Mutating an antibody Fv against a helical face of RaiA

An arginine projected from a helix of the target, the ribosome-associated translation inhibitor RaiA from Chitinophagaceae, and both chains of the starting antibody Fv closed around it. Nothing here was made or assayed, so every structure and outcome is a computed prediction.

Target sequence: MKVNLKCLRFSPKEHLKEFVTEKVSKLERFDDKIISAEVTLSIQDGKHVDNKACDIRLVVPGNDLIVKKAATSFEAAILDNVETLQNLLNRKREKAVH

Starting Fv: VH: EVQLVQSGAEVKKPGSSVKVSCKASGYISSSSDMNWVRQAPGQGLEWMGEITPIVGRPFYAQKFQGRVTITADKSTSTAYMELSSLRSEDTAVYYCAREMRLSSYGWVLLYWGQGTTVTVSS VL: DIQMTQSPSSLSASVGDRVTITCRISENVGKFLAWYQQKPGKAPKLLIYAASNLADGVPSRFSGSGSGTDFTLTISSLQPEDFATYYCQHSYGRPFTFGQGTKLEIK

Computed backbone of the complex, before any changes:
């Protein structure tokens, strides 16, 4: 699948780009019909320690899946969203088997 | 060159716990997951769980949920697997293995440690 | 959970034989299947990834085929160093699951 990364008002370091690509690509293991993932990273305004936001729109046949999380690091927010999507894709697969 | 070196063999009594270490050397992407797999004598391979080291977040196989703890220390490039409430059926060789993506469908355990023999006996 | 069954569980064969090992899986895993070779006292070694792709350094006498629920590992002309235990492993979802293994012995 194709992974598109957008960072709002900041430039990501190379290790963050690699982390996004690898962790989001791992969703292939949960559904081989995923077309693309649209990943948006931003820093939320304010003084919250958990202001690193990650939004993922997963483009699949049928309805797209959208997940949003903020955390103390982008890596944690990305992993939280990927785990949520993994659970949603698993439940979709289990329904289709029945 | 990626190498995974595990801690040495252990003999444990039932009811105790064991903590196996796995130190990585060579370049490994911070996003690469460390996996733990065990093999009882004469038996097959059994996946126990994984960890994303940079975040420190593990995922456990249901069979081991509640007894296994997987952790990582980024500063030493070392992952740990601790198994508690040991029983004789936990006697096995315990492997660490690095997950790699070789292609879209090619998610594999490519680099393996040498294995750590844990013997649980009275 | 996804169930995996290898056939046969054990096999005796002679050098030069063609050997076929199958892996049947309880649900469709697409091409998310790998084959590993394990010799006594050693860690498993990757042979095949993505159902049919040879891993680096693996001899061309090994081949993999299949998709979905039925997969095959073939050794076209068995060599003395091929006597080992072979495992299929799916990587579709979690957890990773291994087949029970196929022990290949010298006849």
């Amino acid at each position: 699948m194709k992974v598109n990364l957008k960072c709002l008002r900041f430039s990501p370091k190379e290790h963050l780009k690699e982390f996004v690509t690898e962790k989001v690509s791992k969703l292939e293991r949960f559904d081989d019909k995923i077309i693309s993932a649209e990943v948006t990273l931003s820093i939320q305004d304010g003084k919250h320690v958990d202001n690193k936001a990650c939004d993922i729109r997963l483009v699949v046949p049928g309805n797209d899946l959208i997940v949003k999380k903020a955390a103390t690091s982008f890596e944690a927010a990305i992993l939280d969203n990927v785990e949520t999507l993994q659970n949603l894709l698993n439940r979709k697969r289990e329904k289709a088997v029945h | 060159e990626v190498q995974l070196v595990q801690s040495g063999a252990e003999v444990k009594k039932p009811g105790s716990s064991v903590k196996v270490s796995c130190k990585a050397s060579g370049y490994i992407s911070s996003s690469s997951d460390m996996n733990w797999v065990r093999q009882a004598p004469g038996q097959g391979l059994e996946w126990m769980g994984e960890i994303t080291p940079i975040v420190g977040r593990p995922f456990y196989a249901q069979k081991f949920q509640g007894r296994v703890t997987i952790t990582a220390d980024k500063s030493t490039s070392t992952a740990y697997m601790e198994l508690s409430s040991l029983r004789s059926e936990d006697t096995a060789v315990y492997y660490c293995a690095r997950e790699m993506r070789l292609s879209s469908y090619g998610w594999v355990l490519l680099y393996w440690g040498q294995g750590t023999t844990v013997t649980v006996s009275s | 959970d996804i169930q995996m069954t290898q056939s046969p569980s054990s096999l005796s064969a002679s050098v030069g034989d063609r050997v076929t090992i199958t892996c049947r899986i309880s649900e469709n895993v697409g091409k998310f299947l790998a084959w590993y070779q394990q010799k006594p006292g050693k860690a498993p070694k990757l042979l095949i990834y993505a159902a049919s792709n040879l891993a680096d350094g693996v001899p061309s006498r090994f081949s993999g085929s299949g998709s979905g629920t039925d997969f095959t590992l073939t050794i076209s002309s068995l060599q003395p160093e091929d006597f080992a235990t072979y495992y299929c492993q799916h990587s579709y979802g979690r957890p990773f699951t291994f087949g029970q293994g196929t022990k290949l012995e010298i006849k």

Numbering runs sequentially along each chain. Antibody residues carry VH or VL, and unlabelled residues belong to the target. The arginine, Arg29, met VH Glu99, VH Trp107 and the CDR-L3 backbone. Beside it, Lys23 and Lys26 faced antibody carboxylates, while Phe19 and Leu79 lay against CDR-H2. Each candidate was built from, and compared with, the best design so far, called the baseline.

The first candidate combined VH S31Q with VL G30F and Y92F, and came out level in the prediction. VH Gln31 gave up the serine's contacts with Phe19, Glu22 and Lys23 and lay against His15, while VH Ser32 took over hydrogen bonding to Glu22. VL Phe30 reached Asp32, and VL Phe92 kept the tyrosine's packing. The baseline stood.

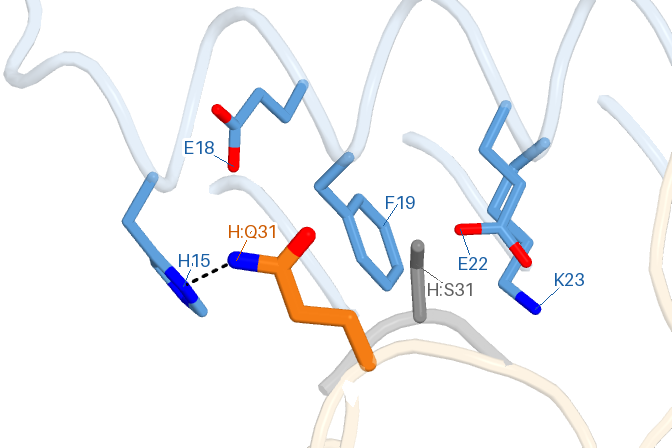
VH S31Q near His15, Phe19, Glu22 and Lys23, with the old side chain gray, the new one orange and target residues blue. Throughout, dashed lines are the polar contacts of just the one model drawn; only those that persist from model to model count as bonds in the text.

VH S31T with VL F32P and S91H was disfavored by the calculation. The threonine kept the serine's hydrogen bonds, and VL His91 still bound Arg29 through the backbone. VL Pro32, however, abandoned the ring's packing against Glu28, Arg29 and Asp32, the likeliest cost among the three mutations.

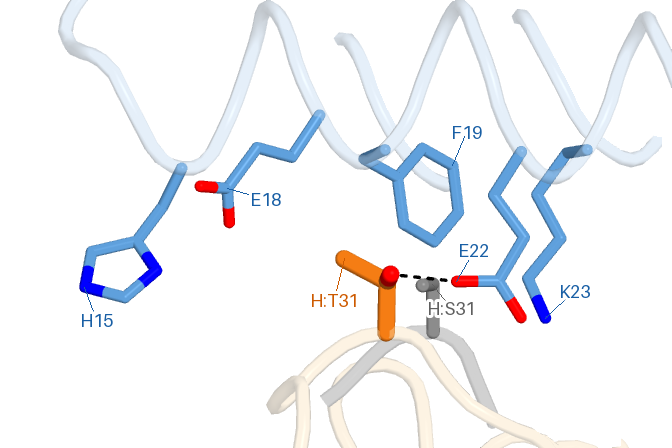
VH S31T beside Glu18, Phe19, Glu22 and Lys23.

The pair VH R57K and R101L fell far behind in the prediction. VH Arg57 had formed salt bridges with Asp80 and Glu83, and VH Arg101 with Glu28. Lysine has less reach than arginine and leucine has no charge, but the candidate could not be placed reliably, so its contacts and each mutation's share remained unknown.

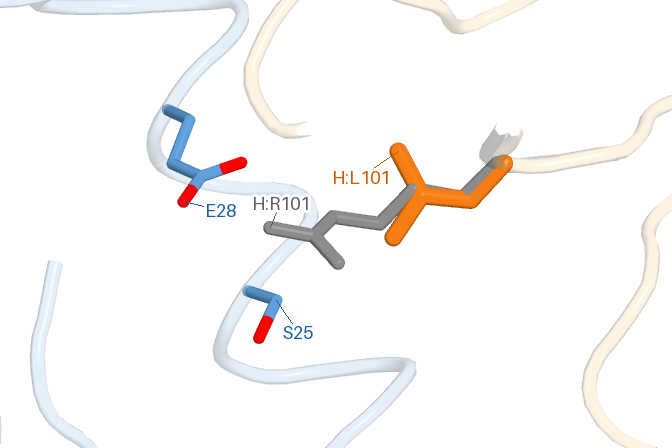
VH R101L near Ser25 and Glu28, with the variant laid onto the baseline pose.

VH T52D, on its own, was favored by the calculation and became the baseline. The threonine in CDR-H2 had hydrogen-bonded to Lys23; the aspartate made a salt bridge with it and stayed against Leu79. Giving the lysine a charged partner apparently outweighed the lost packing on Phe19 and the loss of VH Ser31's hydrogen bond to Glu22.

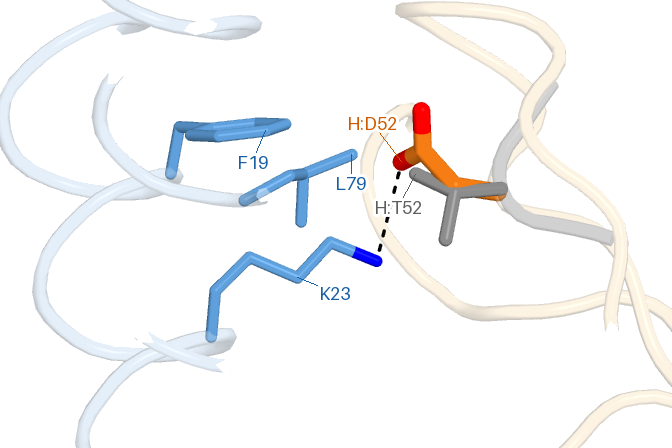
VH T52D among Phe19, Lys23 and Leu79.

VL R94K made no appreciable difference to the prediction and was not kept. In this baseline the CDR-L3 arginine reached Glu83 and Gln86. The lysine lost both and sat near the like-charged Lys26, though it still touched Phe30. Those polar contacts seemed to count for little.

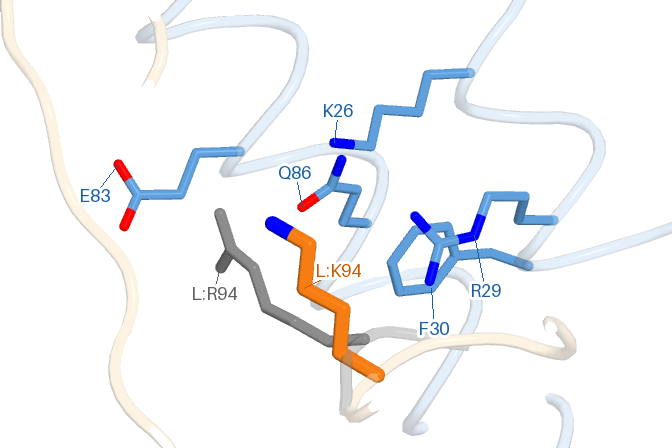
VL R94K with Lys26, Phe30, Glu83 and Gln86.

The calculation strongly disfavored VH D52M. No dependable pose emerged, but methionine could not have kept the aspartate's salt bridge to Lys23. Together with the threonine result, this suggested a position suited to a short, polar and preferably acidic side chain.

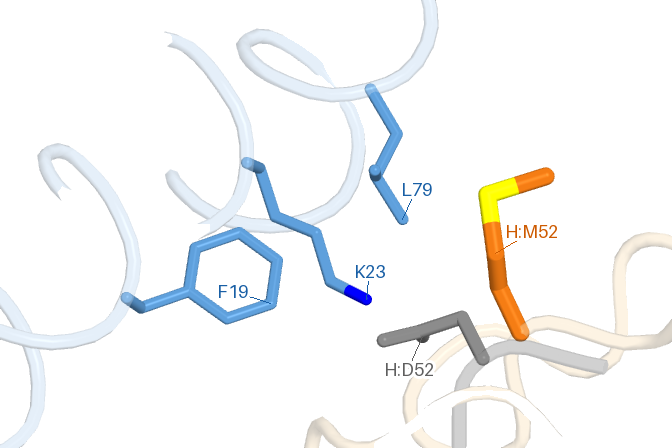
VH D52M near Phe19, Lys23 and Leu79.

VH I54H also came out behind in the prediction. The histidine kept the isoleucine's packing against Phe19 and Glu75 and added a hydrogen bond to Glu75, so the contacts alone did not explain the result. Perhaps burying a polar ring beside Phe19 cost more than the bond repaid.

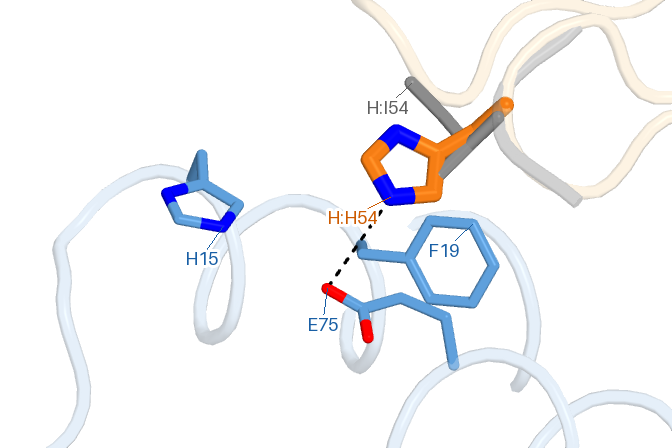
VH I54H beside Phe19 and Glu75.

A candidate carrying VH S31T, VH D33N and VL R94I was disfavored by the calculation. VH Asp33 in CDR-H1 had paired with both Lys23 and Lys26, whereas the neutral asparagine only hydrogen-bonded to Lys23. VH Thr31 lost its packing on Glu22, and VL Ile94 retained only Phe30. I suspect the missing carboxylate, though no variant isolated it.

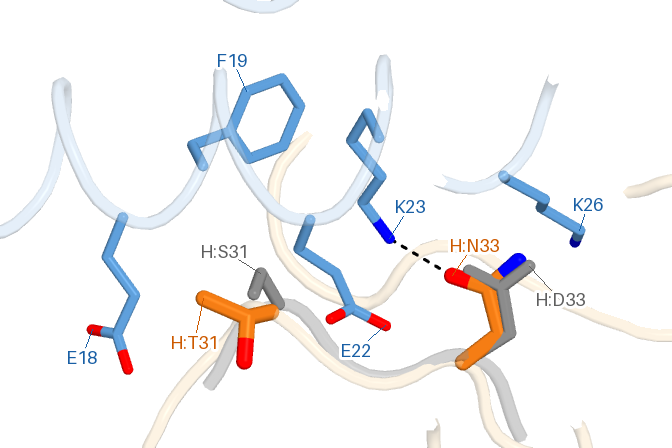
VH S31T and D33N facing Phe19, Glu22, Lys23 and Lys26.

With VL Y92F and F96W, the prediction hardly moved, and the baseline stayed. Both CDR-L3 rings still lay against Arg29. VL Phe92 held Arg93 and added Phe30, while VL Ser91 lost its backbone hydrogen bond to Arg29. Exchanging aromatics appeared tolerable here.

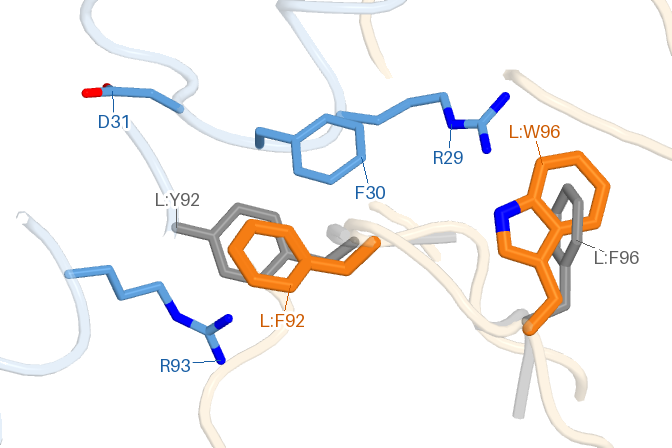
VL Y92F and F96W around Arg29, Phe30 and Arg93.

VH Y105K with VL G30S came out ahead in the prediction, and both were carried forward. VH Tyr105 in CDR-H3 had rested on Asp32, which the lysine only grazed. In CDR-L1, the serine hydrogen-bonded to Asp32 where glycine had offered no steady contact, and VL Tyr92 picked up Asp31. A hydroxyl and a nearby positive charge both suit this acidic loop, so either mutation could have helped.

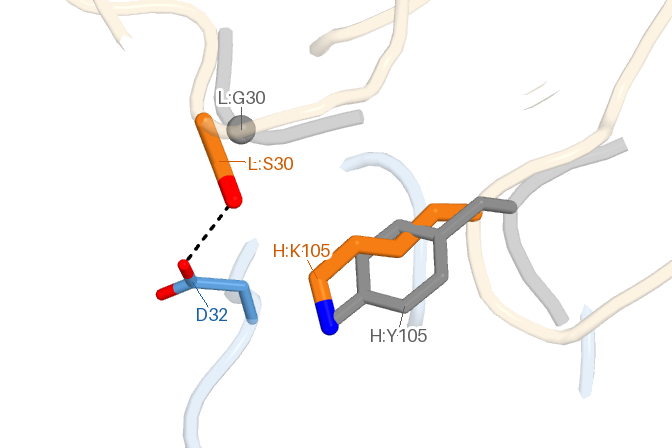
VH Y105K and VL G30S near Asp32.

VH R101H with VL S30G and R94L was heavily disfavored by the calculation. The shorter, largely neutral VH His101 lost the salt bridge to Glu28, VL Gly30 let go of Asp32, and VL Leu94 traded a hydrogen bond with Gln86 for packing on Phe30. VH Glu50 also parted from Lys26. These polar losses probably added up.

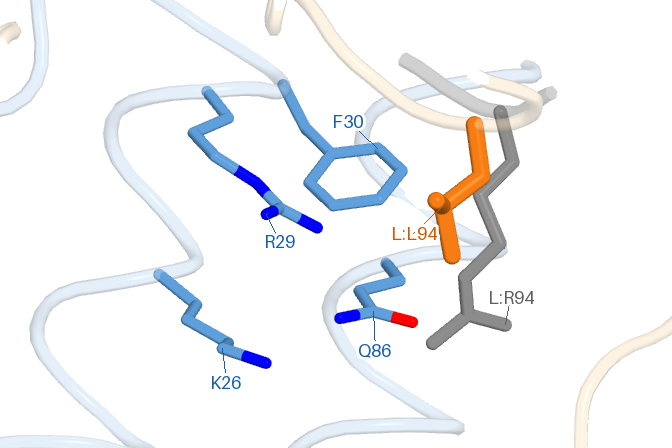
VL R94L near Lys26, Phe30 and Gln86.

The single mutation VL G93L came out far behind in the prediction. The glycine's backbone had hydrogen-bonded to Arg29; the leucine reached Phe30 but lost those bonds. Elsewhere, VH Glu50 released Lys26, VH Trp107 lost its hydrogen bond to Glu28, and VL Ser30 its bond to Asp32. With these neighbors, CDR-L3 apparently could not accommodate the side chain and stay seated.

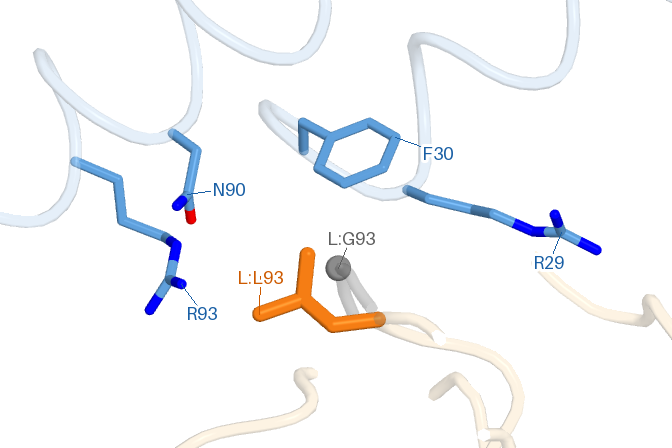
VL G93L near Arg29, Phe30 and Arg93.

Pairing VL G93L with VH S103T likewise left the candidate far behind in the prediction. VH Ser103 had only brushed Glu28, and neither new residue held the target steadily. The Fv shifted, costing VH Asp52 its packing on Lys23 and Leu79, and VH Arg101 its salt bridge.

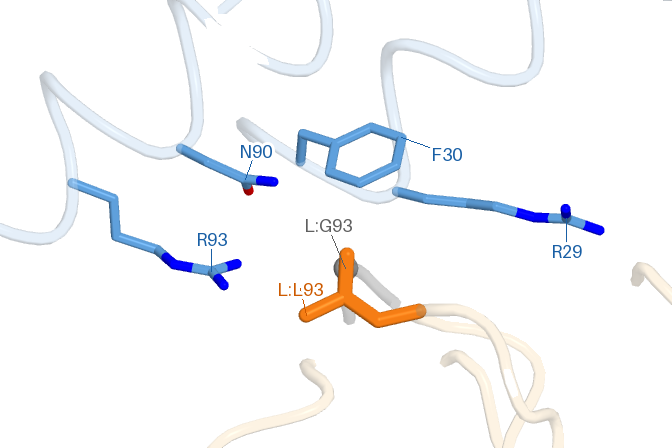
VL G93L, from the candidate with VH S103T, near Arg29, Phe30 and Arg93.

VL G93L together with VL F32R and P95A was favored by the calculation, and all three entered the baseline. VL Arg32 kept the phenylalanine's contact with Arg29, hydrogen-bonded to the Glu28 backbone and formed a salt bridge with Asp32. This time VL Leu93 preserved the backbone bonds to Arg29 while packing against Phe30 and Arg93. VL Ala95 added a backbone bond to Arg29 that proline had not made. Removing the proline may have let the loop fit the leucine, but its contribution could not be separated from the arginine's.

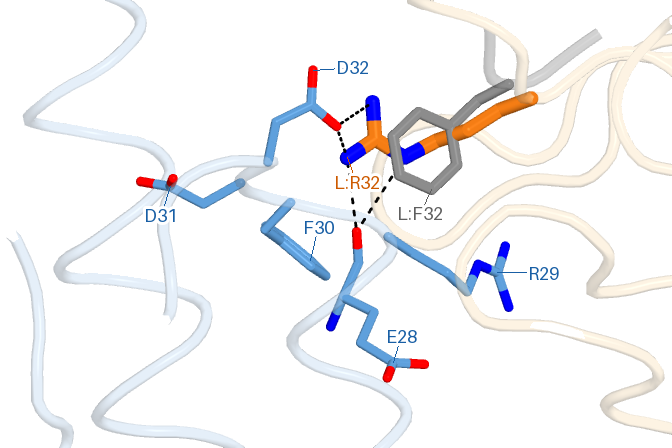
VL F32R beside Glu28, Arg29 and Asp32.

Three tyrosines, VH R57Y, VH E99Y and VL F96Y, put the next candidate far behind in the prediction. VH Tyr57 lost the salt bridges to Asp80 and Glu83 and scarcely reached Leu79. VH Tyr99 and VL Tyr96 both hydrogen-bonded to Arg29, but the glutamate's salt bridges with Lys26 and Arg29 were gone. Hydroxyls seemed poor substitutes for those charges.

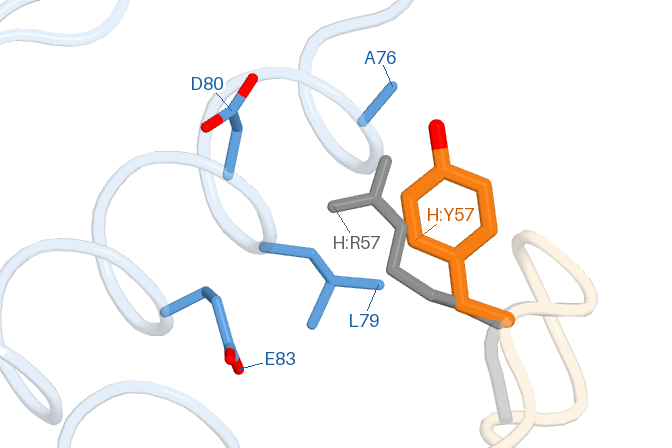
VH R57Y near Leu79, Asp80 and Glu83.

The calculation disfavored VH S30R and I54L combined with VL R32G. VH Ser30 had been marginal, near Glu18, and the arginine found no steady partner. VH Leu54 kept Phe19 but lost Glu75. VL Gly32 surrendered the contacts with Glu28, Arg29 and Asp32, plausibly the largest cost.

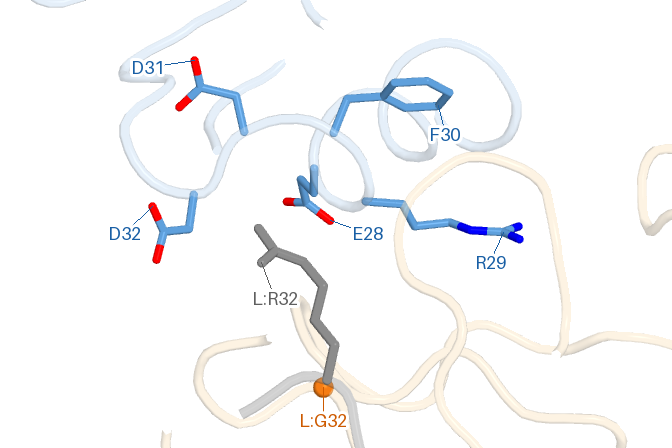
VL R32G near Glu28, Arg29 and Asp32.

The best design carried VH T52D and Y105K with VL G30S, F32R, G93L and P95A. It came out far ahead of the start in the prediction, with a confidently modelled interface.

Final Fv: VH: EVQLVQSGAEVKKPGSSVKVSCKASGYISSSSDMNWVRQAPGQGLEWMGEIDPIVGRPFYAQKFQGRVTITADKSTSTAYMELSSLRSEDTAVYYCAREMRLSSKGWVLLYWGQGTTVTVSS VL: DIQMTQSPSSLSASVGDRVTITCRISENVSKRLAWYQQKPGKAPKLLIYAASNLADGVPSRFSGSGSGTDFTLTISSLQPEDFATYYCQHSYLRAFTFGQGTKLEIK

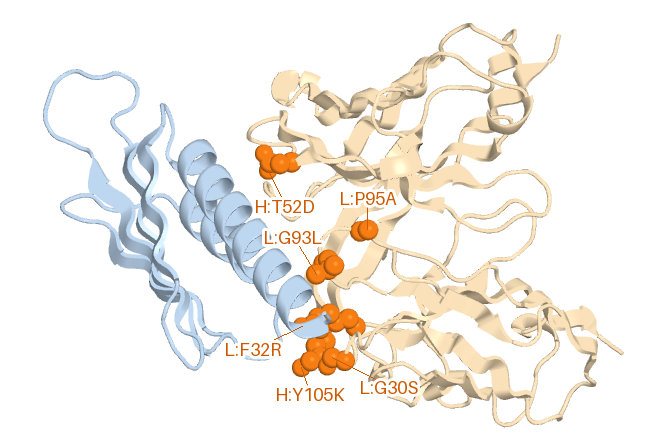
The final complex, with the target pale blue, the Fv pale orange and side chains that differ from the start as orange spheres.

For this target, the predictions favored matching charges along the helices. That meant carboxylates at VH 33, 50, 52 and 99 facing Lys23, Lys26 and Arg29, and arginines at VH 57 for Asp80 and Glu83 and at VH 101 for Glu28. Asp32 was met by serine at VL 30 and arginine at VL 32. Aliphatic residues at VH 54 and 55 covered the Phe19 and Leu79 patch, while VH Trp107, an aromatic at VL 96 and the CDR-L3 backbone enclosed Arg29.

The predictions argued against neutralizing those charges, against histidine at VH 54, and against designs that left VL 32 without a side chain reaching the target. Leucine at VL 93 was something to avoid by itself, and was favored only in the company of VL Arg32 and VL Ala95.